The target is a diguanylate cyclase from an Actinomycetes bacterium, possibly a single domain of it.

Target sequence: MKVEFSNNGLIDSLTGAPAPRNFFENLEREISKSQRLYQPLAIMTFKYLTTASEGDSEKELIELGRSIKKNMRKGDFYSRIAQDGFWVCLHANENDSADSKKRFSKALLNVFNQEKSKATFSKSKVEISINLWSPEMSKAAWIRAIDLSYFD

Starting binder sequence: MIEPKDFSGMTLKEVEEYAEELAKKYNGVASVYKMKAKPKPERPEKRYKVNLFLFTDNPDIDIVNIFLGDSEVRE

Structure prediction before any mutation:
């Protein structure tokens, strides 16, 4: 996929989403807090897969990022981590994360149903994965597992 | 202590190899994030602006996210 992926270290130029540096700085603080306070965390990954043209793919990524931001709760944070998708950190346990996945999936379906060109979205899908954190885990091992799953 | 590294003049593959060495040394994860760099007339080859982050459970490392700056590398 050959869509625009550049940023100034703060904001993704295509979607307006926060850049990866912002995400990982926030994540480090939230992991430390979770370890002290036994608060649940999860990373939900949104991988965009498409055979659509570059121009159509960029429009769909912009709409994907907008839908993610609109459906996040207060305190959640996200970034366009890669050319093909977004990661969201949720203050959620397993059950809350599953409910959130359903909410995001429904929101994405509603957005795509309002698009004028259904043929464009029929060439595309979003894979959503949940990666749970617990305070006794190694943060390095957790990030390694997410990286391996997302980037293959 | 990990010191910042200037990746200028390196290839993307060399940066990825350095990241692997860091990960082994600190028993952690070194993630290389690349962004397309704007072409320059004097440097027409494909280039990337790279960020390197290190995640480790090593308590002697003050910075879990080691940001090594905006280094432009060639493919």
């Amino acid at each position: 996929m050959k869509v625009e992926f550049s940023n100034n270290g703060l904001i993704d130029s295509l979607t307006g989403a926060p850049a990866p540096r912002n995400f990982f700085e926030n994540l480090e603080r939230e992991i430390s807090k979770s370890q002290r306070l036994y608060q649940p965390l999860a990373i939900m990954t949104f991988k965009y897969l498409t055979t659509a043209s570059e121009g159509d793919s960029e429009k769909e990524l912009i709409e994907l990022g907008r839908s993610i931001k609109k459906n996040m709760r207060k305190g959640d944070f996200y970034s366009r981590i890669a050319q093909d998708g977004f990661w969201v950190c949720l203050h959620a346990n397993e059950n809350d994360s599953a409910d959130s996945k359903k909410r995001f999936s429904k929101a994405l379906l509603n957005v795509f149903n309002q698009e004028k060109s259904k043929a464009t979205f029929s060439k595309s899908k979003v894979e959503i994965s949940i990666n749970l954190w617990s305070p006794e885990m190694s943060k390095a091992a957790w990030i390694r597992a997410i990286d391996l799953s997302y980037f293959d | 202590m990990i010191e910042p590294k200037d990746f200028s003049g390196m290839t993307l593959k060399e940066v990825e190899e350095y990241a692997e060495e860091l990960a082994k040394k600190y028993n952690g994860v070194a993630s290389v994030y690349k962004m397309k760099a704007k072409p320059k007339p004097e440097r027409p080859e494909k280039r990337y602006k790279v960020n390197l982050f290190l995640f480790t459970d090593n308590p002697d490392i003050d910075i879990v996210n080691i940001f090594l700056g905006d280094s432009e590398v060639r493919e």

Everything said here about structures and binding comes from computational predictions, not from measurements.

What happens when the binder takes arginine in place of Val29, tyrosine in place of Thr56 and glutamate in place of Asp57? Computed binding goes down. Neither the starting design nor this variant has a reliable position on the target, so contacts cannot tell us why.

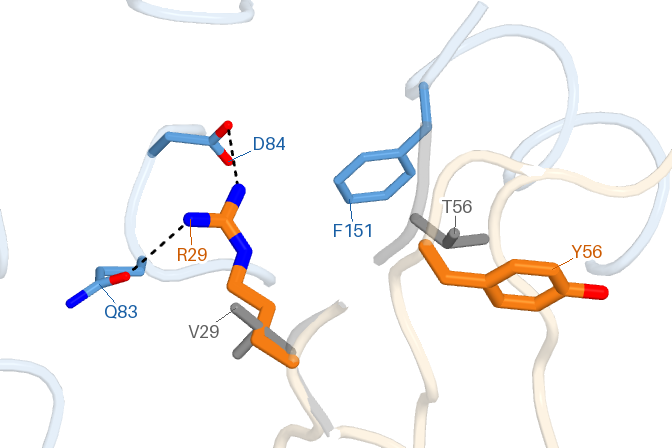
Arg29 and Tyr56 near the target's Gln83, Asp84 and Phe151, with the old binder overlaid on the new pose; old side chains are gray, new ones orange and target residues blue. Throughout, dashed lines are the polar contacts of just the one model drawn; the description keeps to bonds found in a majority of the models.

How does the starting design fare with histidine in place of Gly28 and arginine in place of Lys34? The pair is expected to reduce affinity. One substitution adds a side chain to a loop and the other keeps a positive charge on the first strand, but the binder's placement remains uncertain.

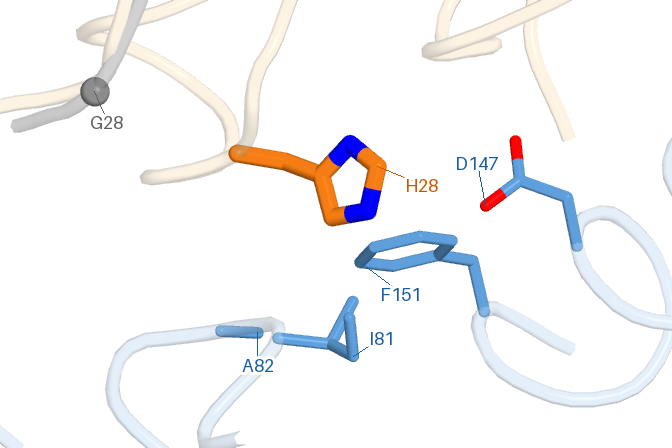
His28 near the target's Ile81, Ala82, Asp147 and Phe151, with the old binder overlaid on the new pose.

What about histidine in place of both Ser31 and Met35, plus asparagine in place of Val64? Computed binding stays about level. These first-strand and loop substitutions yield no dependable pose, and the starting design remains the best design so far.

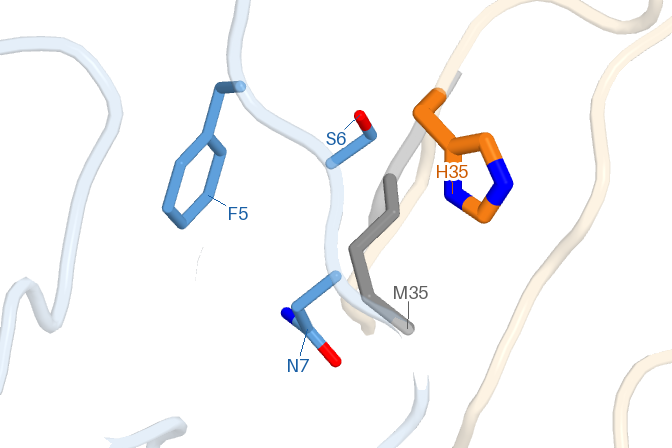
His35 near the target's Phe5, Ser6 and Asn7.

Does anything change with histidine in place of Asp57 and arginine in place of Phe67? The variant ranks lower. It drops a negative charge from a loop and adds a positive one to the third strand, without settling anywhere on the target.

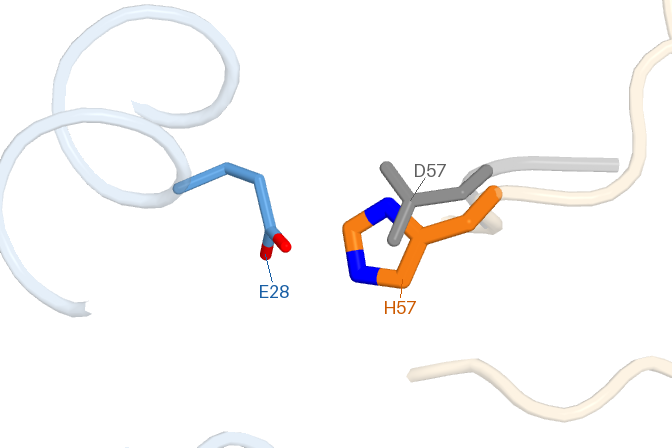
His57 near the target's Glu28, with the old binder overlaid on the new pose.

What does leucine do in place of both Lys36 and Asn65? This round is expected to reduce affinity. Two polar strand positions become hydrophobic, yet no trustworthy interface appears.

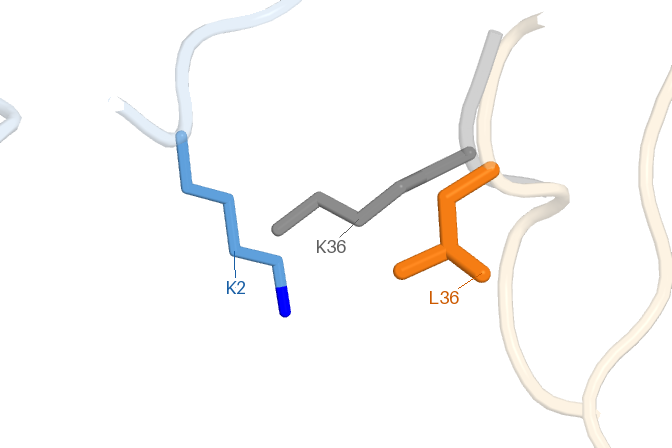
Leu36 near the target's Lys2, with the old binder overlaid on the new pose.

And alanine in place of Thr56, with histidine in place of Phe67? Computed binding falls. The second and third strands each get a smaller side chain, and the pose is too uncertain to explain the result.

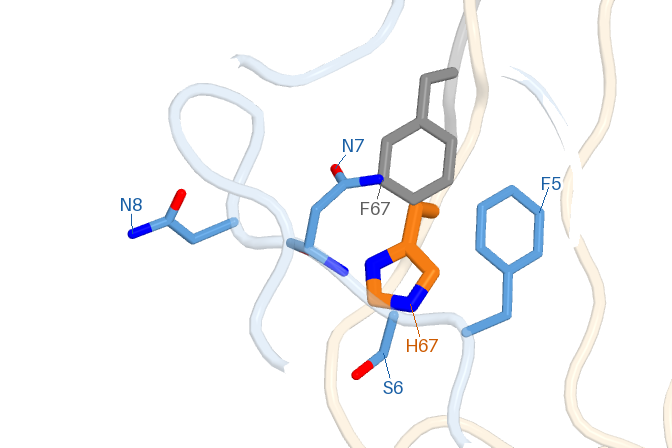
His67 near the target's Phe5, Ser6, Asn7 and Asn8, with the old binder overlaid on the new pose.

How about arginine in place of Lys36 and glutamate in place of Asp57? This ranks below the starting design, which is kept. Both substitutions preserve charge while lengthening the side chain, and the binder still finds no definite site.

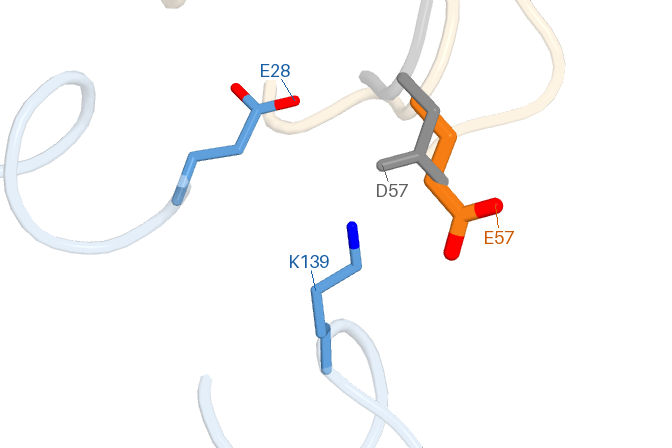
Glu57 near the target's Glu28 and Lys139, with the old binder overlaid on the new pose.

What comes of alanine in place of Lys49 and serine in place of both Ile63 and Val64? Computed binding goes up sharply, making this the best design so far. The binder now has a credible pose. In its loop, Ser63 hydrogen-bonds to the target's Glu28, while Ser64 hydrogen-bonds to the target's Lys139 and rests against it. Ala49, on the second strand, packs against the target's Phe5.

Small hydroxyl side chains plausibly suit this charged patch, since they offer hydrogen bonds that isoleucine and valine side chains cannot. The three substitutions arrive together, however, so none can claim the gain alone.

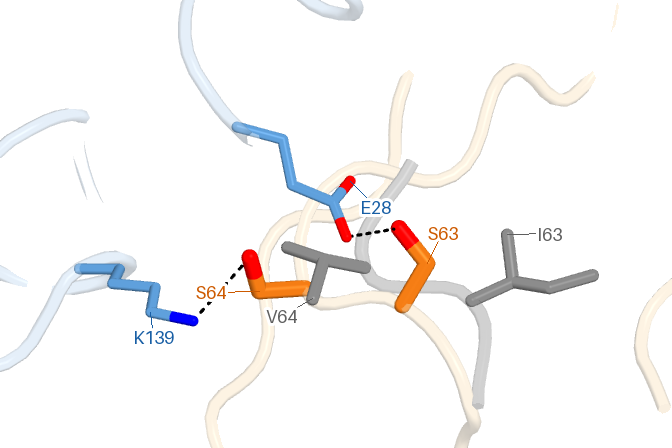
Ser63 and Ser64 beside the target's Glu28 and Lys139.

Building on that design, what is the effect of serine in place of Asn51 and glutamine in place of Asn65? The pair is expected to enhance affinity and is carried forward. The contacts do not readily explain this. Asn51 packed against the target's Pro20, which Ser51 only grazes. Asn65 hydrogen-bonded with the target's Phe24 backbone and Glu28, whereas Gln65 holds no lasting contact.

The pose also shifts, bringing the binder's Ile66 onto the target's Phe24. Meanwhile the binder's Ala49, Phe55 and Ser63 lose their contacts with the target's Phe5, Ala140 and Glu28, respectively. The gain may reflect the overall placement more than either new side chain.

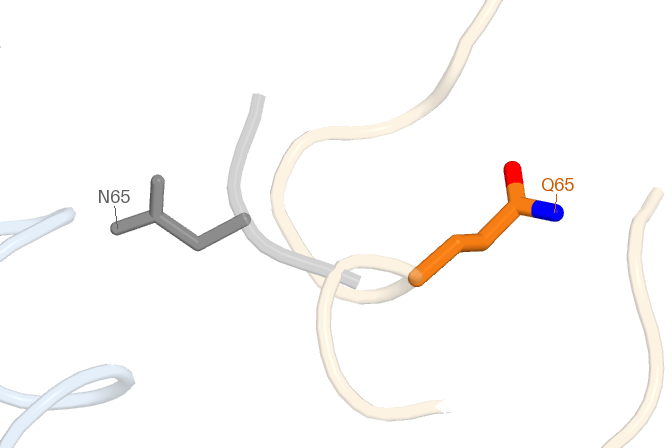
Gln65, with the old binder overlaid on the new pose and no target residue close enough to draw.

What follows from phenylalanine in place of Met35, tryptophan in place of Phe53 and serine in place of Asp57? The variant ranks far lower, and its pose is no longer reliable. All three original residues touched the target: Met35 at Arg80 and Ala82, Phe53 at Pro20, Arg21 and Phe24, and Asp57 through hydrogen bonds to Ser138 and the Lys139 backbone. Larger rings may crowd the two strand positions, or serine may be too short to replace aspartate in the loop.

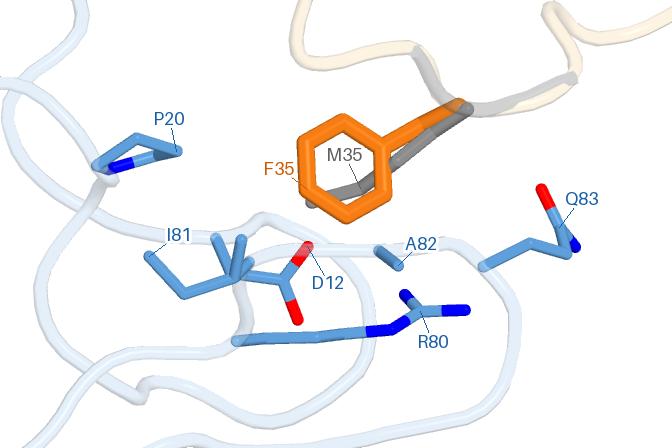
Phe35 near the target's Asp12, Pro20 and Arg80 to Gln83, with the variant overlaid on the earlier design's pose.

Where does alanine in place of Gln65, with asparagine in place of Asp70, leave the design? Computed binding goes down, so both are set aside. On the third strand, Ala65 just brushes the target's Phe24 and Glu28, and Asn70 packs against the target's Gly9, which Asp70 only skimmed. The binder gains packing on the target's Pro20 and a backbone hydrogen bond to its Gln83, but the binder's Tyr33 leaves the target's Trp87 and Ile66 leaves the target's Phe24. These mixed changes offer no clear cause.

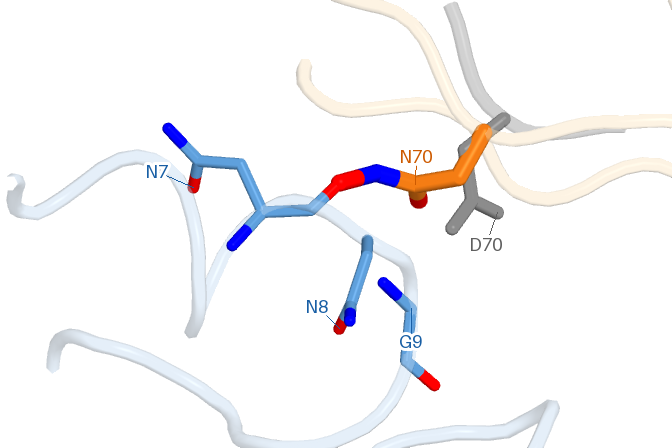
Asn70 beside the target's Asn7, Asn8 and Gly9.

What about aspartate in place of Ser63 and glutamine in place of Phe67? They are expected to reduce affinity. Phe67 lay against the target's Arg21, while Gln67 keeps no stable contact. Asp63, like the serine before it, hardly meets the target's Glu28, and it only brushes the target's Lys139. The pose moves, and the binder's Ile66 comes off the target's Phe24. An aromatic ring offers arginine a broad surface, and an acid near glutamate risks repulsion, so either substitution could be costly.

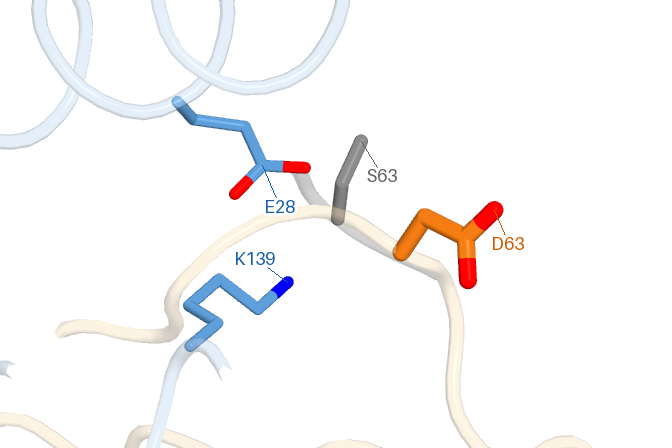
Asp63 beside the target's Glu28 and Lys139.

How does the design respond to isoleucine in place of Ala49, alanine in place of Leu52 and asparagine in place of Asp70? It ranks higher and becomes the best design so far. Positions 49 and 52, on the second strand, have no steady hold on the target before or after. Asn70 now packs against the target's Asn8 and Gly9, a loop that may suit a neutral amide.

Elsewhere, the binder's Tyr33 and Met35 gain packing on the target's Pro20, and its Lys34 forms a backbone-to-backbone hydrogen bond with the target's Gln83. The binder's Asp57 and Ile66 give up some contacts. Since Asn70 also appeared in a lower-ranked variant, the credit belongs to the combination.

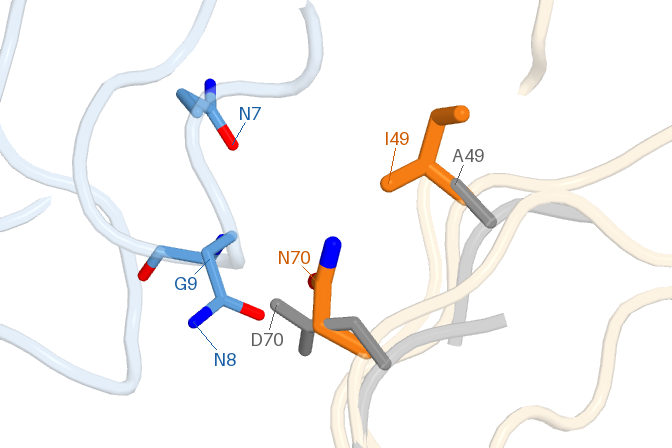
Asn70 and Ile49, with the target's Asn7, Asn8 and Gly9.

What happens with alanine in place of Thr56, histidine in place of Gln65 and leucine in place of Phe67? Computed binding drops steeply, and the pose becomes uncertain. In the best design so far, Gln65 has become well connected: it packs against the target's Phe24 and Glu28 and hydrogen-bonds to the target's Phe24 backbone and Lys139. Histidine may not reproduce that flexible amide's reach. The round also removes the Phe67 ring from the target's Arg21, whereas Thr56 had only a glancing contact with the target's Ala140.

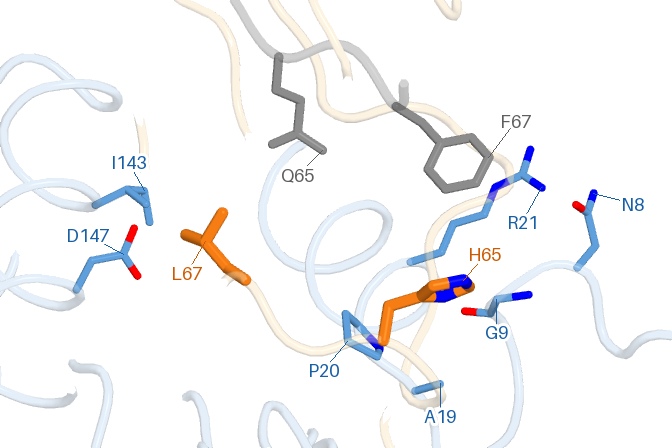
His65 and Leu67 overlaid on the earlier design's pose, with target residues including Pro20, Arg21, Ile143 and Asp147.

And alanine in place of Ser51, arginine in place of Ser64 and glutamate in place of Gln65? This set is expected to reduce affinity greatly, and it leaves no dependable pose. Ser51 had been packing on the target's Pro20, and both Ser64 and Gln65 hydrogen-bonded to the target's Lys139. Arginine could bring positive charge near that lysine, and glutamate negative charge near the target's Glu28. Glutamate's side chain also cannot normally donate a hydrogen bond as glutamine's does.

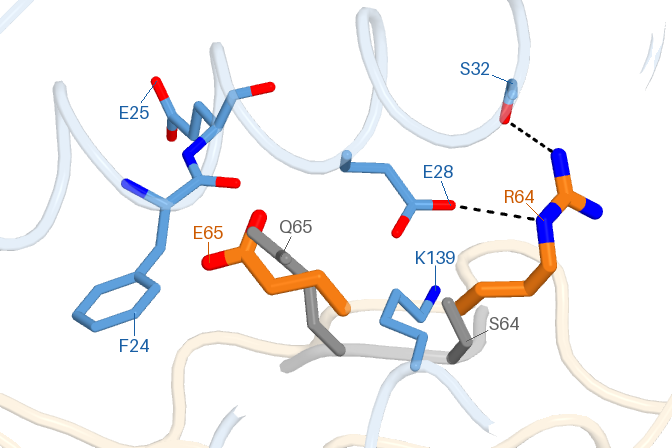
Glu65 and Arg64 near the target's Phe24, Glu25, Glu28, Ser32 and Lys139.

What do leucine in place of Lys36, lysine in place of Phe55 and proline in place of Ser64 bring? The design ranks much lower. Phe55, on the second strand, nestled among the target's Phe24, Lys139, Ala140 and Ile143. Lys55 forms a salt bridge with the target's Asp147 and packs on its Ala140, Ile143 and Arg144, but leaves Phe24 and Lys139. Pro64 touches the target's Glu28 and Lys139 without serine's hydrogen bond. Leu36 keeps the backbone hydrogen bond to the target's Gln83 but loses the packing there.

The binder's Val29, Tyr33 and Met35 shed contacts too. One new salt bridge apparently cannot make up for so much lost packing and hydrogen bonding.

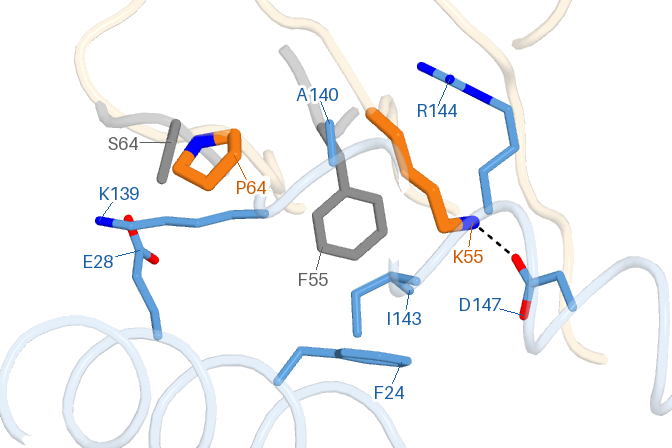
Lys55 and Pro64 among the target's Phe24, Glu28, Lys139, Ala140, Ile143, Arg144 and Asp147.

How do methionine in place of Tyr33, glutamate in place of Ser63 and asparagine in place of Phe67 fare? Computed binding goes down a long way. Tyr33, on the first strand, packed against the target's Pro20, Phe24, Ile81, Trp87, Asp147 and Phe151, and hydrogen-bonded to Asp147. Methionine keeps much of the hydrophobic contact but loses Trp87 and Asp147. Glu63 gives up the hydrogen bond that Ser63 makes to the target's Glu28 in the best design so far, and Asn67 scarcely reaches the target's Arg21.

As the pose shifts, the binder's Ser64 picks up a hydrogen bond to the target's Glu28, but Gln65 loses its own hydrogen bonds. Several losses probably add up.

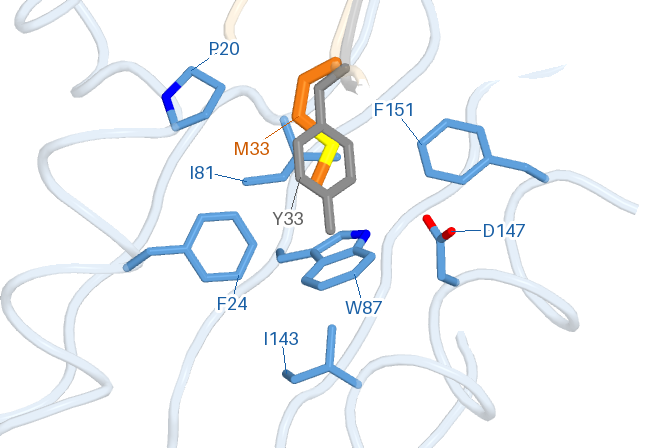
Met33 among the target's Pro20, Phe24, Ile81, Trp87, Ile143, Asp147 and Phe151.

What is the result of tryptophan in place of Tyr33, leucine in place of Phe53 and phenylalanine in place of Ser63? The variant ranks far lower and cannot be placed with confidence. Tryptophan is bulkier than Tyr33 and lacks a hydroxyl for the target's Asp147. Leucine offers less surface than Phe53 to the target's Pro20, Arg21 and Phe24, and phenylalanine cannot replace Ser63's hydrogen bond to the target's Glu28. Any of these could contribute.

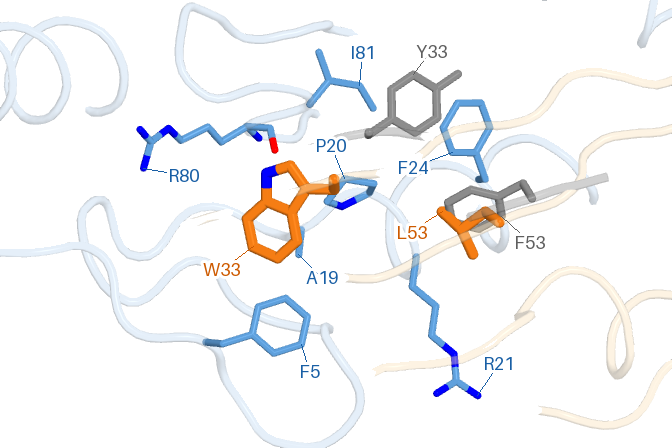
Trp33 and Leu53 near target residues including Pro20, Arg21, Phe24, Arg80 and Ile81.

The best design overall is the one from round 13, which carries Ile49, Ser51, Ala52, Ser63, Ser64, Gln65 and Asn70. It ranks far above the start and has a confidently predicted interface.

Final binder sequence: MIEPKDFSGMTLKEVEEYAEELAKKYNGVASVYKMKAKPKPERPEKRYIVSAFLFTDNPDIDSSQIFLGNSEVRE

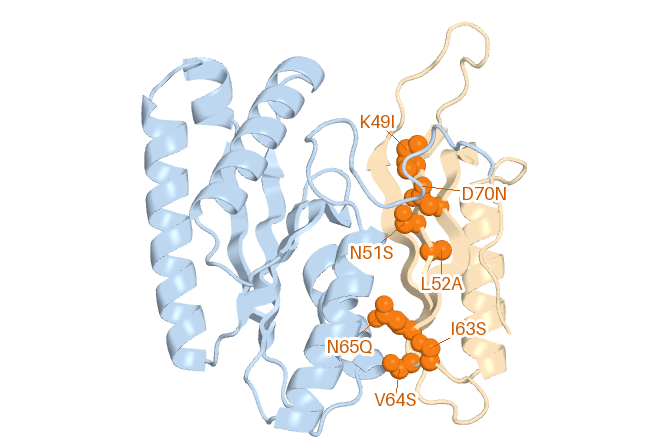
The final complex, with the target pale blue, the binder pale orange and side chains that differ from the start as orange spheres.

So what does this target want? The predictions favor a hydrophobic center on the binder's strands. Tyr33, Met35, Phe53 and Phe55 together cover the target's Pro20, Phe24, Ile81 and Ile143, while Phe67 lies against the target's Arg21. Tyrosine at 33 supplies both a ring and a hydroxyl for the target's Asp147, which also hydrogen-bonds with the binder's Ser31.

Around that center, the predictions favor neutral hydrogen-bonding side chains facing the target's Glu28 and Lys139: serine at binder positions 63 and 64, and glutamine at 65. The binder's Asp57 hydrogen-bonds to the target's Ser138, its Asn70 rests on the target's Asn8 and Gly9, and the backbone at 34 and 36 bonds to the target's Gln83.

They disfavor adding charges at binder positions 63 to 65, putting larger rings at 33, 35 or 53, and removing the rings at 33, 53, 55 or 67. Because every round changes several residues at once, these preferences are inferred from combinations.